# Reshaping a minibinder for ribonuclease T

The target is ribonuclease T from Marinobacter nauticus, an enzyme that trims the 3′ ends of RNA. The site considered here is formed largely by loops and mixes nonpolar side chains with positively charged ones.

Target sequence: MSDENKQPHPMSQRFRGFLPVVVDVETAGFNPERDALLEIAAVMLTMDEDGWLRRGETHVQQIDPFEGANLEQSALDFTGIDPWNPEREAVPEREGLSEIFSPIRKAVKEHDCKRAVLVGHNATFDHNFVFAAALRADIKRNPFHPFSTFDTATLAGLAYGHTVLAQACKLAGIPFSNKEAHSAAYDAEKTADLFCGIVNRWRELGGFPPPPIEIAEEPQE

Starting binder, 66 residues: GLKALLRAARRLMPDGSISAAGRRELMEALREFMADLGGDDDTEADLEEMFEDFLDWYRRNRHQLQ

Here is the predicted structure of the unmutated complex.
Amino acid sequence: MSDENKQPHPMSQRFRGFLPVVVDVETAGFNPERDALLEIAAVMLTMDEDGWLRRGETHVQQIDPFEGANLEQSALDFTGIDPWNPEREAVPEREGLSEIFSPIRKAVKEHDCKRAVLVGHNATFDHNFVFAAALRADIKRNPFHPFSTFDTATLAGLAYGHTVLAQACKLAGIPFSNKEAHSAAYDAEKTADLFCGIVNRWRELGGFPPPPIEIAEEPQE
Amino acid sequence: GLKALLRAARRLMPDGSISAAGRRELMEALREFMADLGGDDDTEADLEEMFEDFLDWYRRNRHQLQ
Repeated sequence: MSDENKQPHPMSQRFRGFLPVVVDVETAGFNPERDALLEIAAVMLTMDEDGWLRRGETHVQQIDPFEGANLEQSALDFTGIDPWNPEREAVPEREGLSEIFSPIRKAVKEHDCKRAVLVGHNATFDHNFVFAAALRADIKRNPFHPFSTFDTATLAGLAYGHTVLAQACKLAGIPFSNKEAHSAAYDAEKTADLFCGIVNRWRELGGFPPPPIEIAEEPQE
Repeated sequence: GLKALLRAARRLMPDGSISAAGRRELMEALREFMADLGGDDDTEADLEEMFEDFLDWYRRNRHQLQ
């Protein structure tokens, strides 16, 4: 039997060496520099030897508002989060982000990847909150690609003709409860199921790897 | 950090184009930014790939950054 453990993990071959990690945040508004980050979930993904994408563990942190953060009441009402409830067991941004990032950095290495790429539903929103919080917390080892994301709203539009998470899940055959929605963990897990489902369906249909094409060479200057 | 990288890009790519010398200078600014993110294991090819990702992102977003 050959030493198959020396071949790169199949995940490293799918997304340019990026490990997709699904993130959902709950916040006290829409402005990542002004409004508090209140909850973050990260859902790990892995890939089996046959190239099928699978949902893994979920990591969740309740986050104390940073000093001076704004808290929009309408956002608090929407999320149902009382940031001052001691039973939340919230932690400061630095501690919470460190607990989220640590397993991601480990998984990046285990999957032979270069870095993580954030997957989200309207992913720029989550990306910008994560990066603003990491900057405030002076975190030196942020595993996420700073300029690239995957957005399941766009992918669902392509695959199912609908960009709303609950509706995309319905069309994908993924159970979705409006009663449980708006927790970071629940929404992240549903987003992960949607992402894995779309990627796997694309592969099943022969969409990846792309067929060979002839590409005109660019002039060299 | 990121602010220094964006300052360099604004100076070296005022119209979105960049000279060969400007490209080298901007790559060094990116290298410093990536080191701050903990990318000690990045190969030169990894940094070049990130640089192309950065250029695409910057060109798409530069009007919003001003």

At the outset, binder helices 2 and 3 cover target His145, Pro146 and Phe147, while acidic binder residues pair with target Arg16, Lys114 and Arg115. All structures and binding effects here are computed, and only experiments could confirm them. Each design is made from, and compared with, the best so far, called the parent.

## L37S/F54Y

What happens when L37S/F54Y makes two interface residues more polar? Computed binding goes down. In the parent, binder Leu37 rests against target Pro146, and binder Phe54 against target Phe147. The edited binder cannot be placed reliably, so weakened nonpolar contact is only a plausible cause, and neither edit can be singled out.

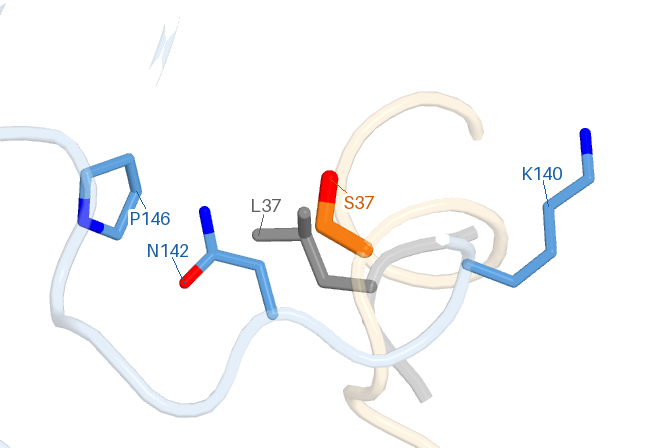
L37S is shown near target Lys140, Asn142 and Pro146, with the old side chain gray, the new one orange and target residues blue. These views use one predicted model apiece and draw its polar contacts as dashes; some don't hold up in repeat predictions, and the text doesn't count them.

## D42E

Does lengthening a loop's acidic side chain with D42E matter? Predicted binding is about the same, and the parent stays. Glutamate forms the same salt bridge to target Arg115 as aspartate, suggesting that either length serves.

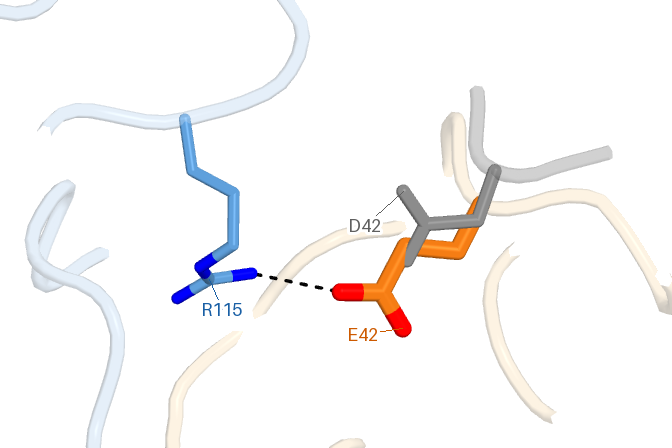
D42E is shown beside target Arg115.

## M27F/L37Y

How does helix 2 fare with the aromatic rings of M27F/L37Y? The predicted gain is large, and this design becomes the parent.

Where binder Leu37 meets only target Pro146, its replacement also lies against target Phe131, Asn142 and Phe144. It hydrogen-bonds to Asn142, including backbone to backbone, and to the backbone of Phe144. Tyrosine's broad ring and polar tip appear to suit this mixed surface. Binder position 27 makes no lasting target contact before or after, so Tyr37 is the likelier contributor, though the edits are not tested separately.

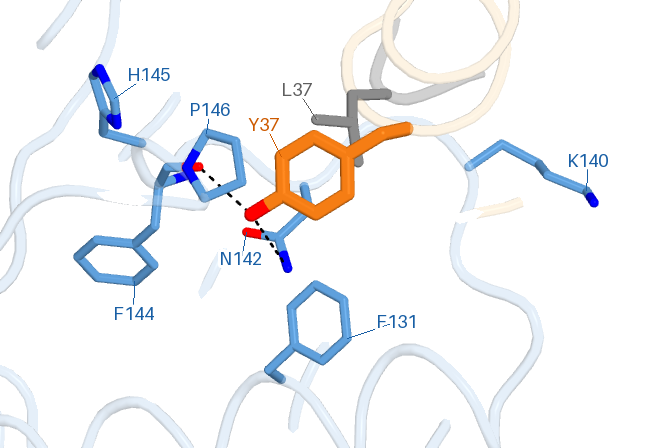
L37Y is shown among target Phe131, Asn142, Phe144 and Pro146.

## Y37F

What if Y37F removes that hydroxyl? Computed binding holds level, and tyrosine stays. Binder Phe37 still contacts target Phe131, Asn142 and Pro146. It loses tyrosine's hydrogen bonds, while its backbone gains one to target Arg115. The ring therefore seems more important than the hydroxyl, although new contacts may compensate.

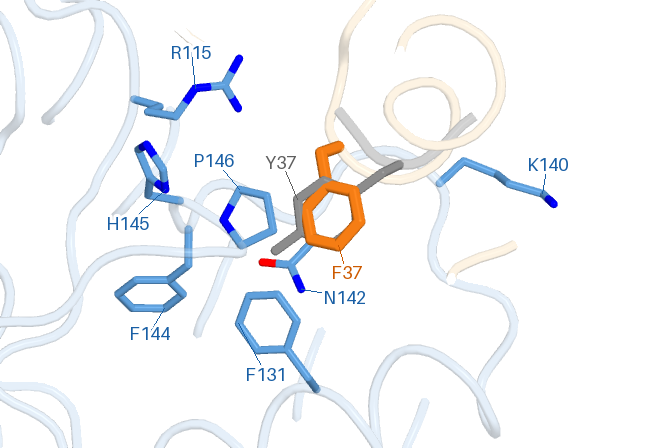
Y37F is shown with target Arg115, Phe131, Asn142, Phe144 and Pro146.

## R10Q/D36E/M50L

Where does R10Q/D36E/M50L take the binder? It brings a predicted loss and is dropped. Binder Met50, in helix 3, spans target Arg115, His145, Pro146 and Phe147, whereas leucine here reaches only Arg115 and His145. Binder Glu36 also loses aspartate's salt bridge to target Lys140. Either change could contribute, while binder position 10 stays off the interface.

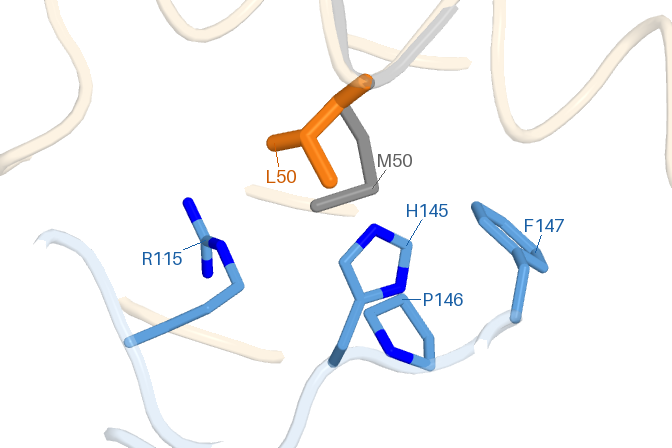
M50L is shown with target Arg115, His145, Pro146 and Phe147.

## L2I/L30Y/M50D

What follows from L2I/L30Y/M50D? Computed binding goes down sharply, leaving no dependable model of the complex. The parent's Leu2 and Leu30 touch target Phe131 and Phe147, respectively. Burying a charge in place of binder Met50 is probably costly, but the other edits may also disturb the fit.

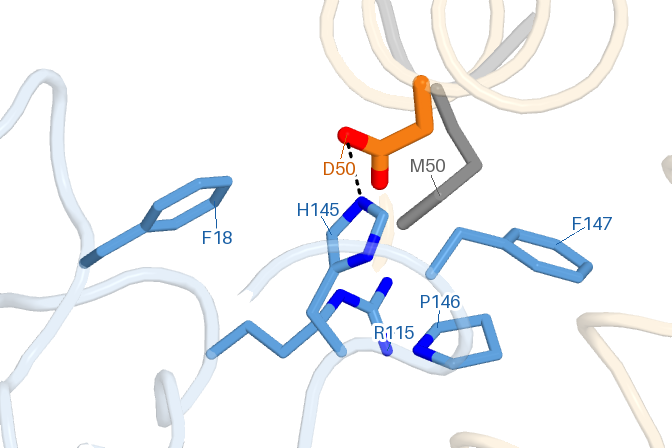
M50D is shown near target Phe18, Arg115, His145, Pro146 and Phe147.

## A4E/G39D

Does the added negative charge of A4E/G39D make a difference? The predicted effect is neutral, so neither edit is kept. In the binder's loop, Asp39 gains a salt bridge to target Arg141, but binder Asp41 and Asp36 lose theirs, which looks like an even trade. Binder position 4 does not engage the target.

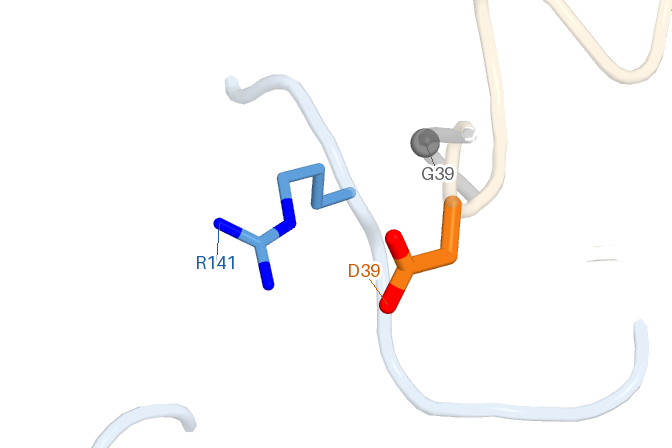
G39D is shown beside target Arg141.

## S17R

And a positive charge, introduced by S17R? Computed binding hardly moves, and the parent stands. Neither serine nor arginine at this binder loop position contacts the target consistently.

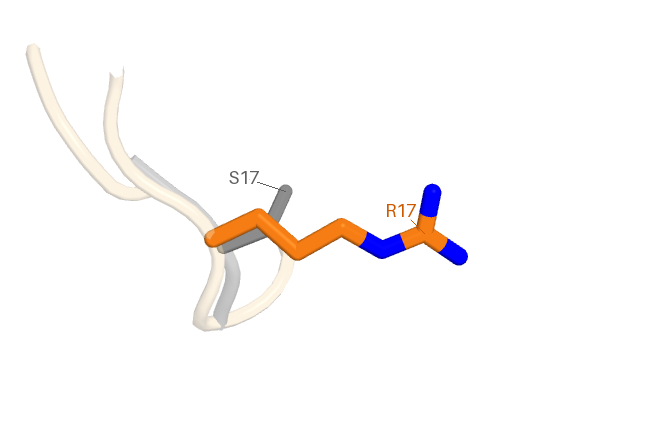
S17R is shown with no target residue close enough to draw.

## I18L/G39D/M50L

How do the edits I18L/G39D/M50L behave together? Predicted binding is essentially unchanged, and none carries forward. This time binder Leu50 retains target His145, Pro146 and Phe147, losing Arg115, which may explain why it is tolerated. Binder Asp39 again takes over from Asp41 as the partner of target Arg141, and binder position 18 remains outside the interface.

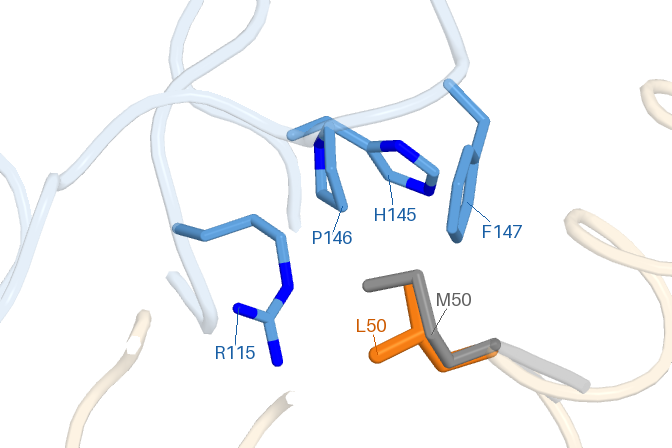
M50L is shown alongside target Arg115, His145, Pro146 and Phe147.

## D53W

What comes of exchanging an acid for a large ring with D53W? The predicted effect is strongly negative.

Binder Asp53, in helix 3, forms a salt bridge with target Arg16 and a hydrogen bond with target His145. Tryptophan leans against target Phe18 and His145 but makes neither polar interaction, and binder Glu49 loses its bridge to target Lys114. Extra nonpolar contact apparently cannot replace this charged network.

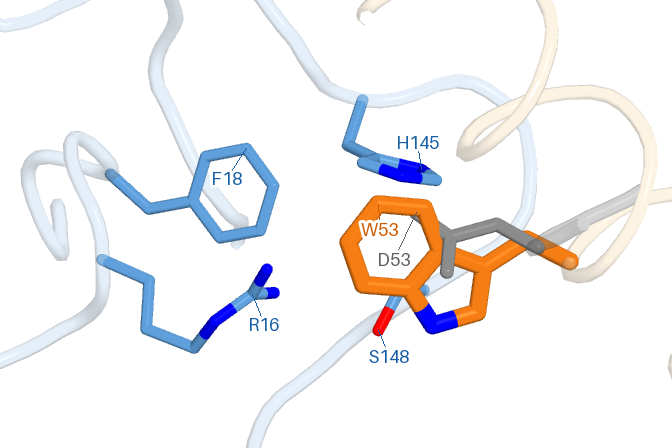
D53W is shown with target Arg16, Phe18, His145 and Ser148.

## R10K/A35I/G38A

What does R10K/A35I/G38A do? Computed binding goes up, making this the new parent. Binder positions 10 and 35 have no persistent target contact, and binder Ala38 only grazes target Arg115, Arg141 and Asn142, so contacts do not explain the gain. Replacing glycine might steady helix 2, but no edit is isolated.

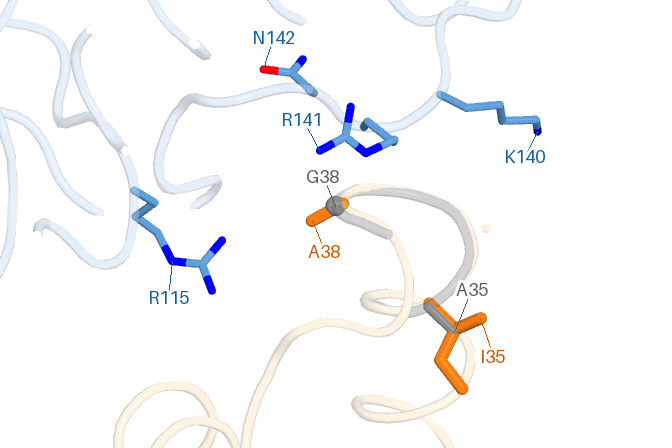
G38A and A35I are shown near target Arg115, Lys140, Arg141 and Asn142.

## A21S

Is the binder sensitive to A21S in helix 2? Predicted binding stays much as it is, and alanine is retained. Neither side chain engages the target. Binder Phe33 loses touch with target Phe131, at no evident cost.

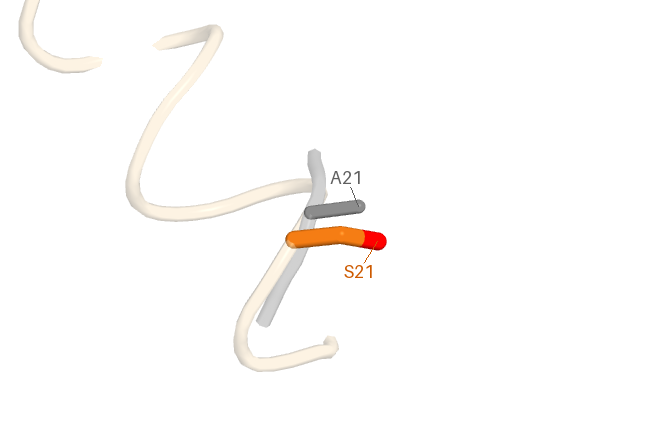
A21S is shown without target residues, as none is near enough.

## M50L

What does M50L do by itself? There is a slight predicted loss, so methionine stays. Binder Leu50 keeps target Arg115 and His145 but gives up Pro146 and Phe147, and binder Asp42 and Asp46 lose their salt bridges. Branched leucine seems to span this patch less reliably than flexible methionine, managing to reach Pro146 and Phe147 only in I18L/G39D/M50L.

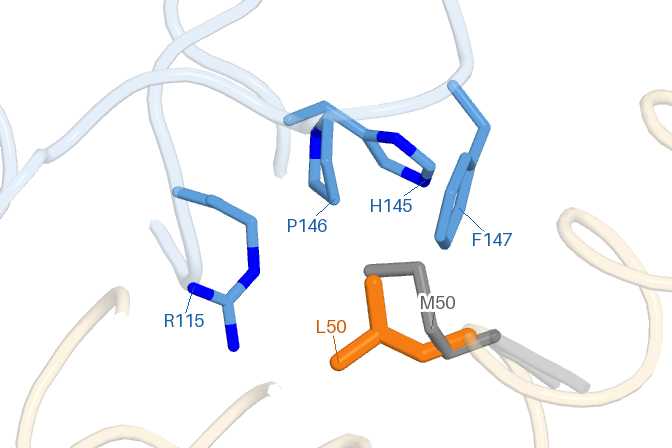
M50L is shown amid target Arg115, His145, Pro146 and Phe147.

## F33V/Y37S/A38Y

What if F33V/Y37S/A38Y redistributes bulk along helix 2? The predicted loss is large, and no trustworthy bound arrangement emerges. The parent's Phe33 and Tyr37 both cover target Phe131 and Pro146. Removing their rings probably hollows out the interface, while tyrosine at binder position 38 may crowd it.

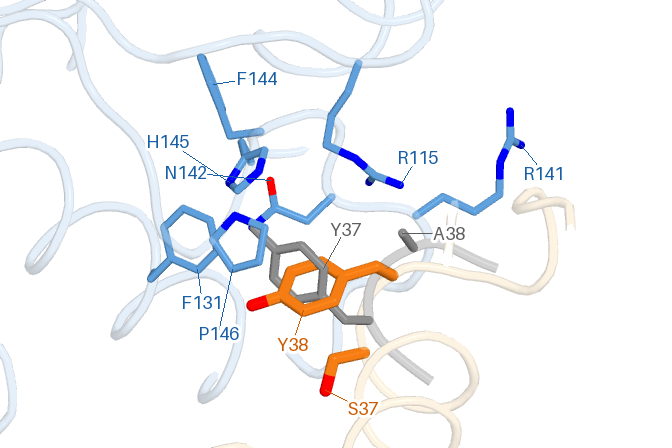
Y37S and A38Y are shown with target Arg115, Phe131, Arg141, Asn142 and Pro146.

## D46W/D53Q/F54K

How does D46W/D53Q/F54K in helix 3 play out? Computed binding goes far down, and the binder's placement is uncertain. The edits remove the acids paired with target Lys114 and Arg16 at positions 46 and 53 of the binder, and put lysine where a ring meets target Phe147. Any of these could be responsible.

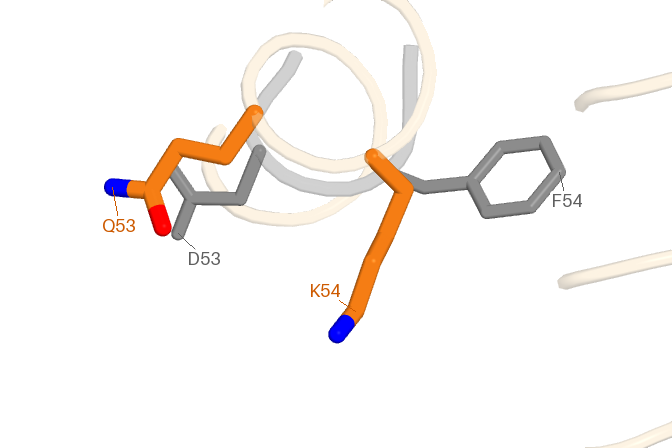
D53Q and F54K are shown with the old binder laid onto the new pose and no target residue close enough to draw.

## L2Y

What does a ring near the start of helix 1 do in L2Y? The predicted effect is positive, and the edit joins the parent. Binder Leu2 contacts target Phe131, whereas tyrosine reaches target Leu135 as well. Wider coverage of this nonpolar helical surface is the likely reason.

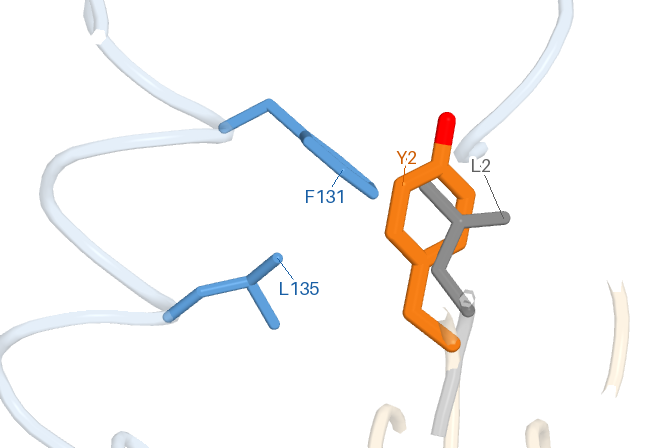
L2Y is shown beside target Phe131 and Leu135.

## Y2W

How does the larger ring of Y2W compare? Computed binding is similar, so tyrosine remains. Binder Trp2 keeps target Phe131 and Leu135 and adds Phe147, but binder Phe33 loses its own contact with Phe147, perhaps cancelling the benefit.

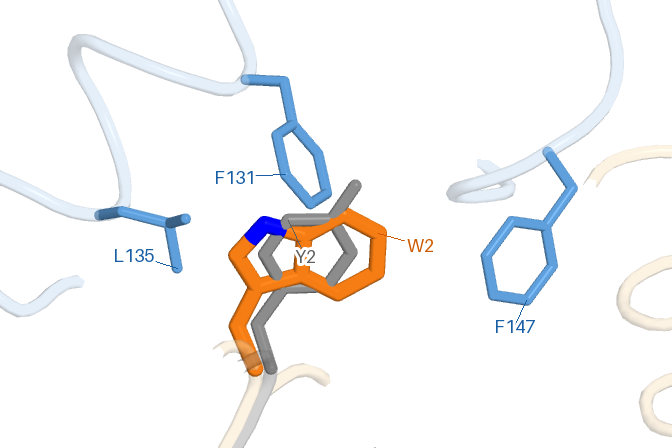
Y2W is shown with target Phe131, Leu135 and Phe147.

## D36E/A38G

What results when D36E/A38G lengthens an acid and restores glycine? There is no clear predicted change, and the parent is retained. Binder Glu36 loses the salt bridge to target Lys140 and stays near the like-charged target Asp138, while binder Gly38 only skims the surface. This suggests that neither that bridge nor binder Ala38 is essential.

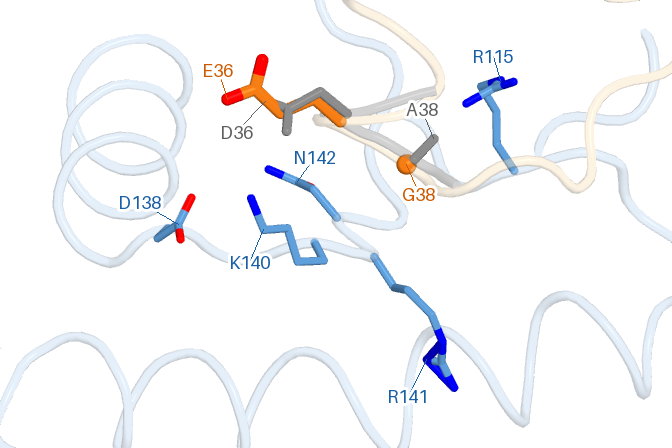
D36E and A38G are shown near target Asp138, Lys140, Arg141 and Asn142.

## M27F/L37Y/R10K/A35I/G38A/L2Y

The best design overall is the one produced by L2Y. It carries all these edits, with a large predicted gain over the start and a confidently modelled interface.

Final sequence: GYKALLRAAKRLMPDGSISAAGRRELFEALREFMIDYAGDDDTEADLEEMFEDFLDWYRRNRHQLQ

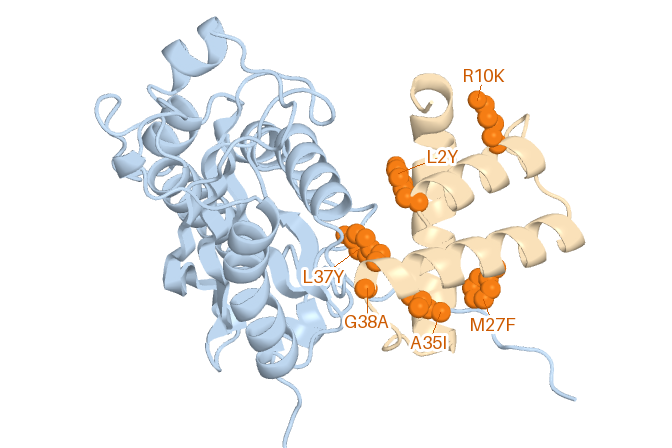
The whole final complex is shown with the target pale blue, the binder pale orange and side chains that differ from the start as orange spheres.

So what does this target want? The predictions favor a nonpolar center rich in rings. An aromatic residue at binder position 37, tyrosine or phenylalanine, fits against target Phe131, Asn142 and Pro146, and tyrosine or tryptophan at binder position 2 covers target Phe131 and Leu135. Binder Leu30, Phe33, Phe54 and Trp57 surround target Phe147, with methionine slightly preferred to leucine at binder position 50.

Around that center, they favor acids facing the target's basic residues, most clearly binder Asp53 against target Arg16 and His145, accompanied by binder Asp41, Asp42, Asp46 and Glu49. They argue against a bulky ring at binder position 53 and against combinations that put small polar or charged residues into the center, while the extra charges tried outside it bring no predicted benefit.